# Side-chain preferences of a nanobody against a putative pre-16S rRNA nuclease

The site on this putative pre-16S rRNA nuclease from Alphaproteobacteria poses a mixed chemical problem. A binder has to cover aliphatic and aromatic side chains on a largely helical surface while accommodating the charged and polar groups around them. The structures and binding outcomes described here are computed predictions, not measurements.

Target sequence: MAATILTLDALAPALPPAAVLFGLDLGTKTIGVGLSDLSRRFASPLTTIIRKKFTADAEALAALIAEHRPAALVIGLPLNMDGSEGPRAQATRAFIRNLAPRLDLPVVFWDERLSTVAVTRTLIEADTSRKKRAGLVDKMAAAFILQGALDRLRRIAEDARDAEEDAASARDDQSFGQT

Starting nanobody: EVQLVESGGGLVQPGGSLRLSCAASGFTSIRDSDIHWVRRAPGKGEELVARIFPSFGLTYYADSVKGRFTISADISKNTAYLQMNSLRVEDTAVYYCARQNVLSDSSPHNGGFDHWGQGTLVTVSS

Numbering is sequential along each chain and follows no antibody scheme. Each variant is built on and compared with the current lead, the best design so far.

## R31D and S107P

In the nanobody's CDR1, R31 lies near the like-charged target R133, while S107 in CDR3 has no consistent contact. With both mutations, the variant ranks higher than the start and becomes the current lead. D31 only grazes target R133 and P107 finds no steady partner, while binder Y60 and K66 lose hydrogen bonds to the target backbone. Relief of charge repulsion is a plausible cause, although proline may also contribute by stiffening the loop.

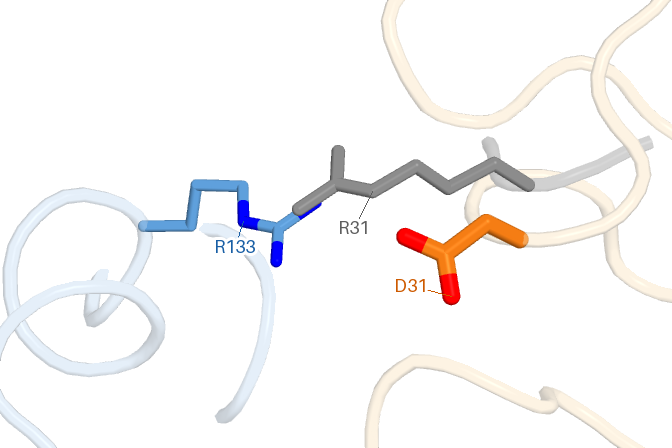
R31D beside target R133, with the old side chain in gray, the new one in orange and the target in blue. Each close-up shows one of several predicted models, with close polar atoms joined by dashes; the discussion ignores those that don't recur across predictions.

## D32K and R51L

D32 in CDR1 forms a salt bridge with target R133, and R51 in CDR2 rests on target F144 and hydrogen-bonds to Q147 and the A43 backbone. This variant is expected to be a much weaker binder. No reliable complex is predicted, but lysine presumably introduces repulsion, and leucine cannot supply arginine's hydrogen bonds.

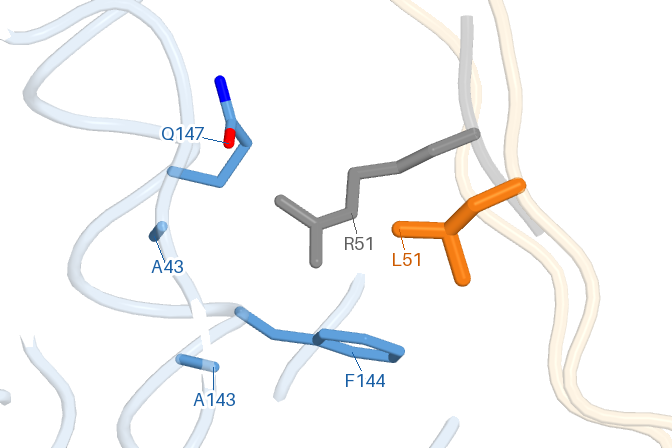
R51L with target A43, A143, F144 and Q147.

## D32S and V102S

Serines replace D32, the partner of target R133, and V102 in CDR3, which lies against target P45, L136 and M140. The pair ranks far lower than the current lead. The nanobody cannot be placed with confidence, possibly because it gives up a charge pair and a nonpolar contact at once.

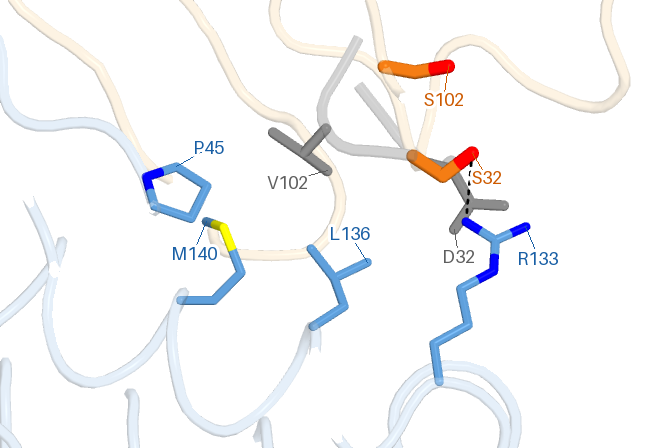
V102S and D32S with target P45, R133, L136 and M140.

## F56Q and L58T

Both positions are in CDR2, where F56 contacts target I124, R130, L136, V137 and M140, and L58 contacts target V117, T120, M140 and F144. The mutations are expected to hurt considerably. Q56 retains target I124 and V137, and T58 meets T120, I124 and F144, but neither reaches M140. Smaller, polar side chains probably cover this hydrophobic patch poorly, and new salt bridges elsewhere do not compensate.

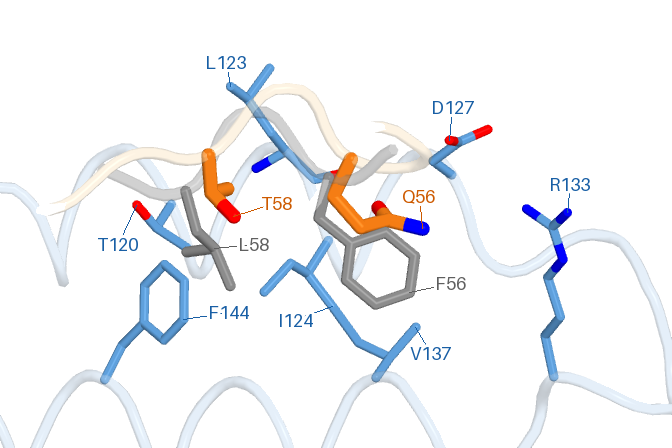
F56Q and L58T among target residues including T120, I124, V137 and F144.

## S55G and P108G

S55 in CDR2 hydrogen-bonds to target R133 and, through its backbone, to R130. P108 in CDR3 sits against target S44 and L46. With glycine at both positions, the variant ranks about the same and is not carried forward. G55 keeps the backbone bond, G108 only brushes target L35, and binder Q100 loses its bond to target S44. New contacts from binder P107 and H109 may offset these losses.

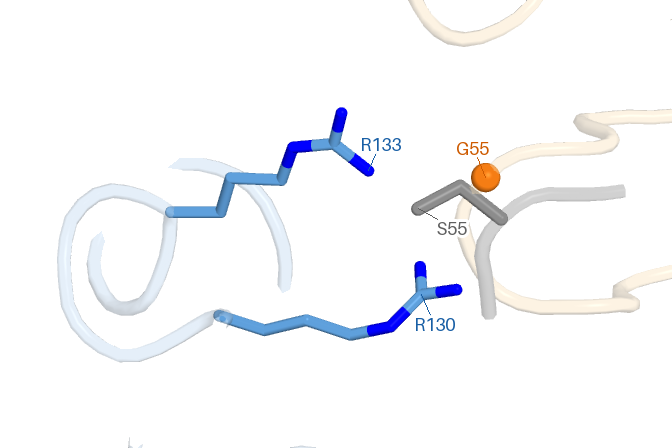
S55G with target R130 and R133.

## F53W and T59I

In CDR2, F53 touches target M140, and the backbone of T59 hydrogen-bonds to target T116. The double mutant is expected to be a weaker binder. I59 preserves the backbone bond and W53 adds target L136 and V137, but binder F56 loses L136 and binder V102 loses target P45. The larger ring may crowd its neighbors, though its effect is not separated from that of isoleucine.

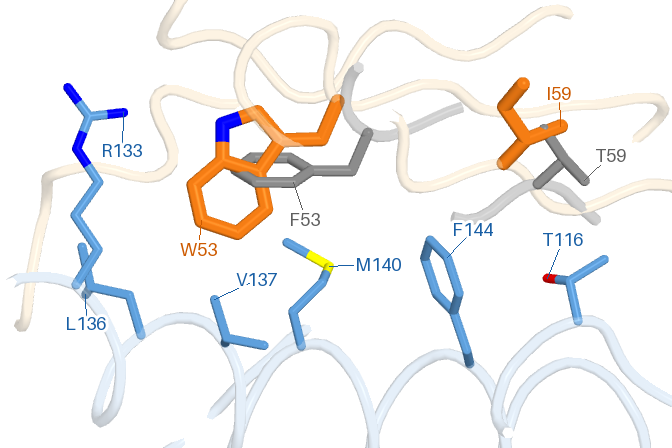
F53W and T59I with target residues including T116, L136, V137 and M140.

## D32R and F56W

Arginine reverses the charge of D32 opposite target R133, and tryptophan enlarges F56 on the patch around target I124 and V137. The result ranks far lower, and its binding geometry is uncertain. Repulsion between the arginines is a likely factor, and the bulkier ring may also fit poorly.

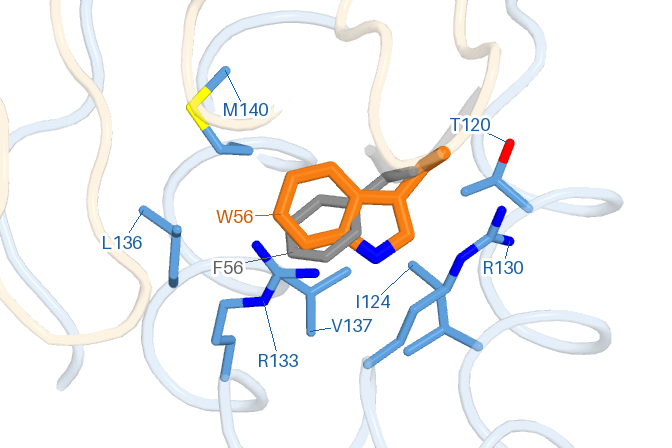
F56W, overlaid on the earlier design's pose, near target I124, R130, L136, V137 and M140.

## F53W and L103I

F53 rests on target M140, while L103 in CDR3 makes only marginal contact with target L136. Together these mutations are expected to hurt. I103 remains marginal, and W53 again spans target L136, V137 and M140. Binder F56 and V102 lose the same contacts as in the earlier W53 variant, and the D32 salt bridge also disappears, which suggests that tryptophan disturbs the surrounding loops.

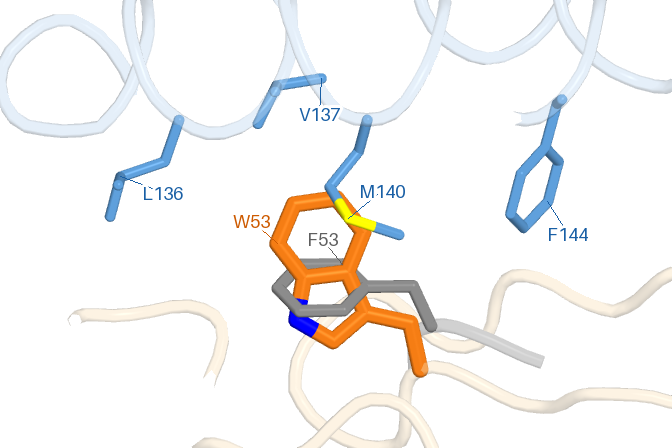
F53W with target L136, V137, M140 and F144.

## D32E and Q100W

D32 pairs with target R133, and Q100 in CDR3 touches and hydrogen-bonds to target S44. The variant ranks lower than the current lead. E32 keeps the negative charge but has no stable contact, while W100 meets target P45 and binder V102 loses it. The salt bridge may need aspartate's shorter reach, or tryptophan may shift the interface.

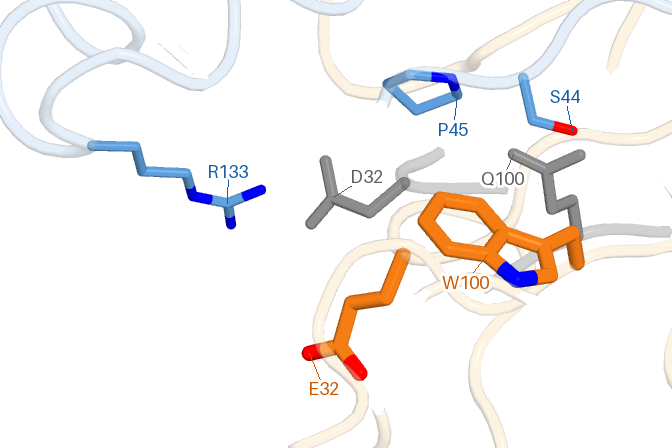
Q100W and D32E with target S44, P45 and R133.

## S55E and L58M

S55 hydrogen-bonds to target R130 and R133, and L58 lies among target V117, T120, M140 and F144. This variant is expected to be a stronger binder and becomes the current lead. E55 forms a salt bridge with target R133, M58 trades target V117 for A141, and framework D63 gains a salt bridge with target R155. A second acid plausibly suits the arginine, and flexible methionine may fit the nonpolar surface better, but neither mutation is tested alone.

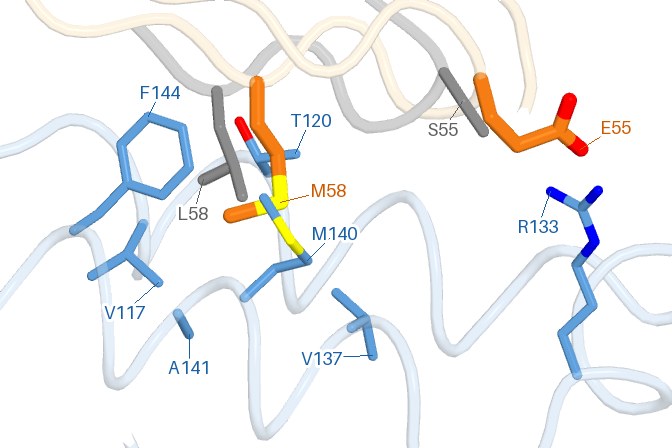
L58M and S55E with target residues including T120, R133, M140, A141 and F144.

## D32L and G112K

In the new lead, D32 still pairs with target R133, and G112 in CDR3 lightly touches target S44. Replacing both is expected to hurt. L32 only skims target R133 and L136, K112 has no regular partner, and binder F53, F56 and V102 each lose some packing. The result suggests that E55 cannot stand in for D32, although the added lysine may share responsibility.

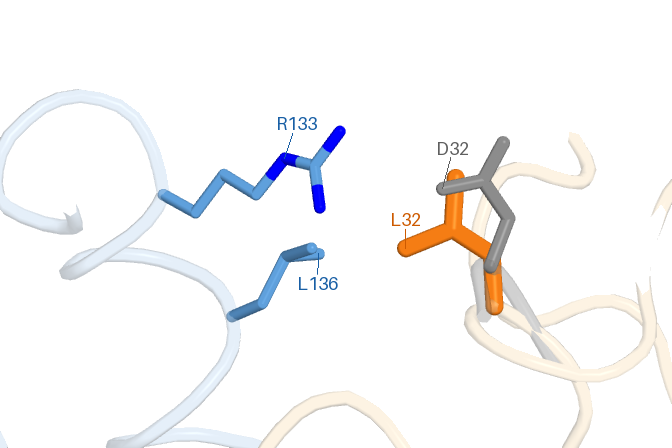
D32L with target R133 and L136.

## M58S and P108Y

M58 covers target T120, M140, A141 and F144, and P108 now contacts target L35 and S44. With these mutations, the design ranks far lower. S58 retains only target F144, Y108 retains only target S44, and binder D63 loses its salt bridge. As with threonine earlier, a small polar residue at position 58 probably leaves hydrophobic surface uncovered, though tyrosine may carry its own cost.

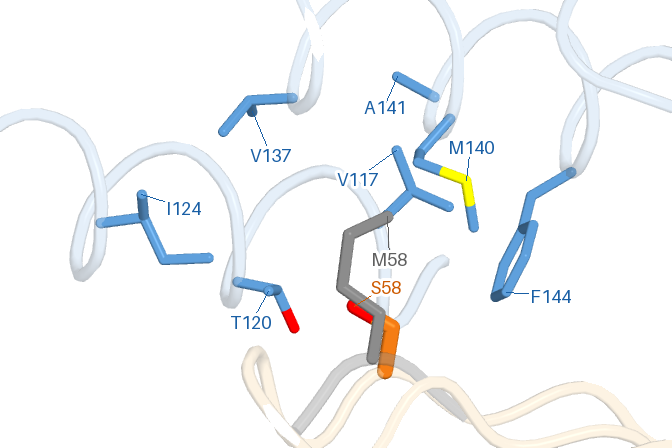
M58S with target residues including T120, M140, A141 and F144.

## R51F and E55Y

R51 lies on target F144 and hydrogen-bonds to the A43 backbone, while E55 pairs with target R133. The doubly aromatic variant is expected to be a weaker binder. F51 and Y55 still touch target F144 and R133, respectively, but the hydrogen bond and salt bridge are gone. Packing appears not to replace these polar interactions, even with new framework contacts from binder E46 and E47.

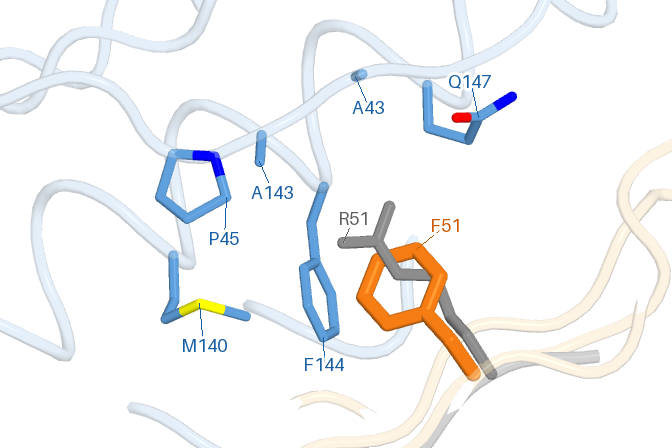
R51F with target residues including A43, F144 and Q147.

## F53W and P108T

F53 contacts target L136 and M140 in the current lead, and P108 contacts target L35 and S44. This combination ranks lower. W53 adds target V137, whereas T108 makes no lasting contact. Neighboring residues keep their packing this time, so the contacts do not establish crowding as a general explanation, and the loss of proline may also matter.

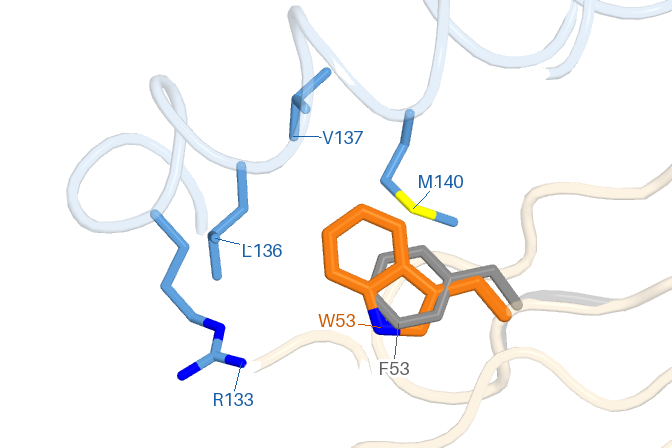
F53W with target R133, L136, V137 and M140.

## R51S and F53L

These mutations shorten R51, which meets target A43 and F144, and remove the ring of F53 from target L136 and M140. A much weaker binder is expected, and the prediction yields no dependable arrangement of the chains. Trimming two nearby CDR2 side chains may remove too much support from the interface.

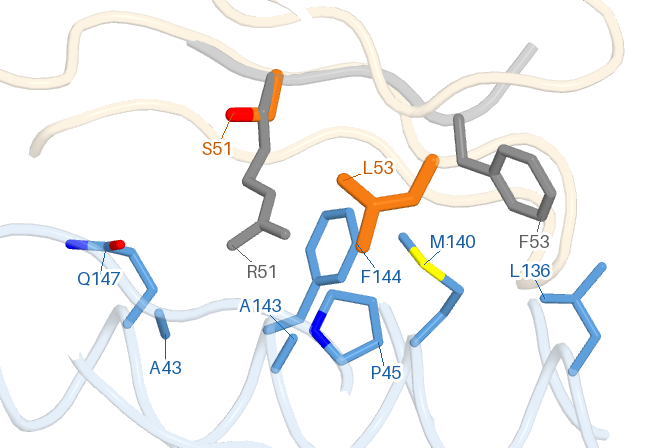
R51S and F53L, overlaid on the earlier design's pose, near target A43, L136, M140 and F144.

## R51S and E55L

Serine again replaces R51 beside target A43 and F144, now with leucine in place of E55, a salt-bridge partner of target R133. The variant ranks lower. S51 still touches target F144, and L55 lies against target R133 while its backbone bonds to R130. Losing both the A43 hydrogen bond and the charge pair is the likely cause, as with the aromatic replacements.

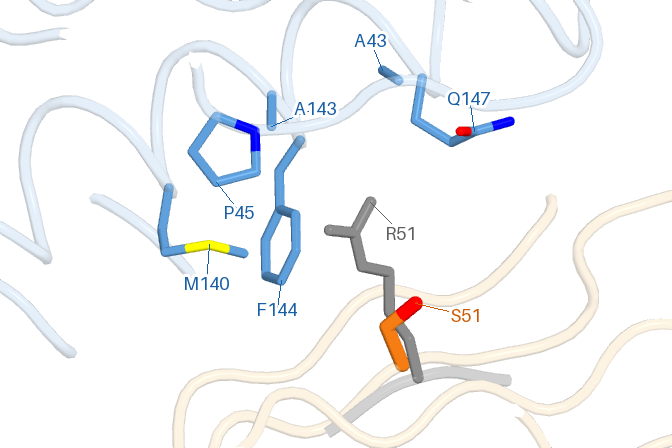
R51S with target residues including A43, F144 and Q147.

## T59N and F113Y

T59 bonds through its backbone to target T116, and F113 in CDR3 rests against target F42. The two mutations are expected to hurt severely. No trustworthy complex emerges, so contacts cannot explain the result or show which mutation is responsible.

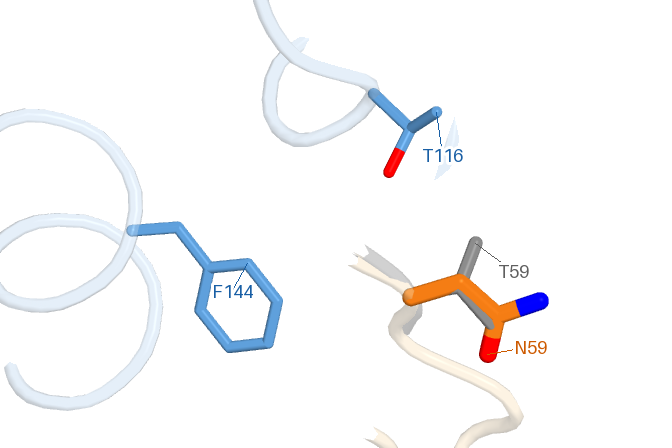
T59N, overlaid on the earlier design's pose, with target T116 and F144.

## The final design: R31D, S55E, L58M and S107P

The best design of the series combines R31D and S107P with S55E and L58M. It ranks higher than the start, and its interface is predicted with moderate confidence.

Final sequence: EVQLVESGGGLVQPGGSLRLSCAASGFTSIDDSDIHWVRRAPGKGEELVARIFPEFGMTYYADSVKGRFTISADISKNTAYLQMNSLRVEDTAVYYCARQNVLSDSPPHNGGFDHWGQGTLVTVSS

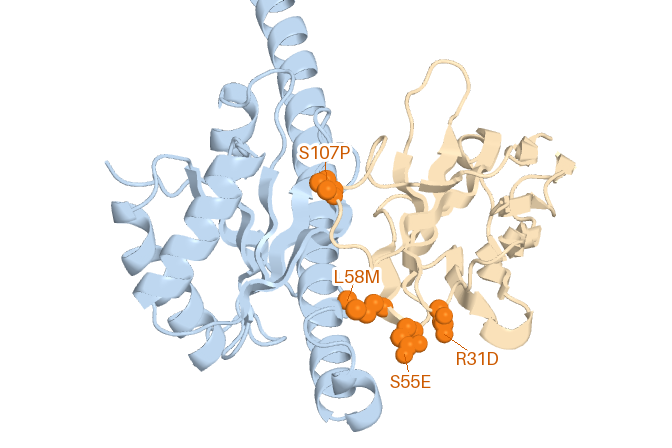
The whole final complex, with the target in pale blue, the binder in pale orange and side chains that differ from the start as orange spheres.

## What the target wants from a binder

Because the mutations come in pairs, preferences at single positions are inferences. Near target R133, the predictions favor acidic binder residues, with aspartate at 32, glutamate at 55 and no positive charge at 31 or 32.

Over the target's hydrophobic patch around L136, M140 and F144, they favor nonpolar binder side chains of matching size: phenylalanine at 53 and 56, methionine at 58 and valine at 102. Binder R51 and Q100 add hydrogen bonds to the target strand at A43 and S44. Binder T59 and F113 are best retained, while Y60 contacts target F144, Q147 and D151 but is never varied.

The predictions disfavor smaller polar residues on the hydrophobic patch, tryptophan at binder positions 53, 56 or 100, and replacements for R51 that give up its hydrogen bonding. A larger side chain can touch more of the target and still belong to a design that ranks lower.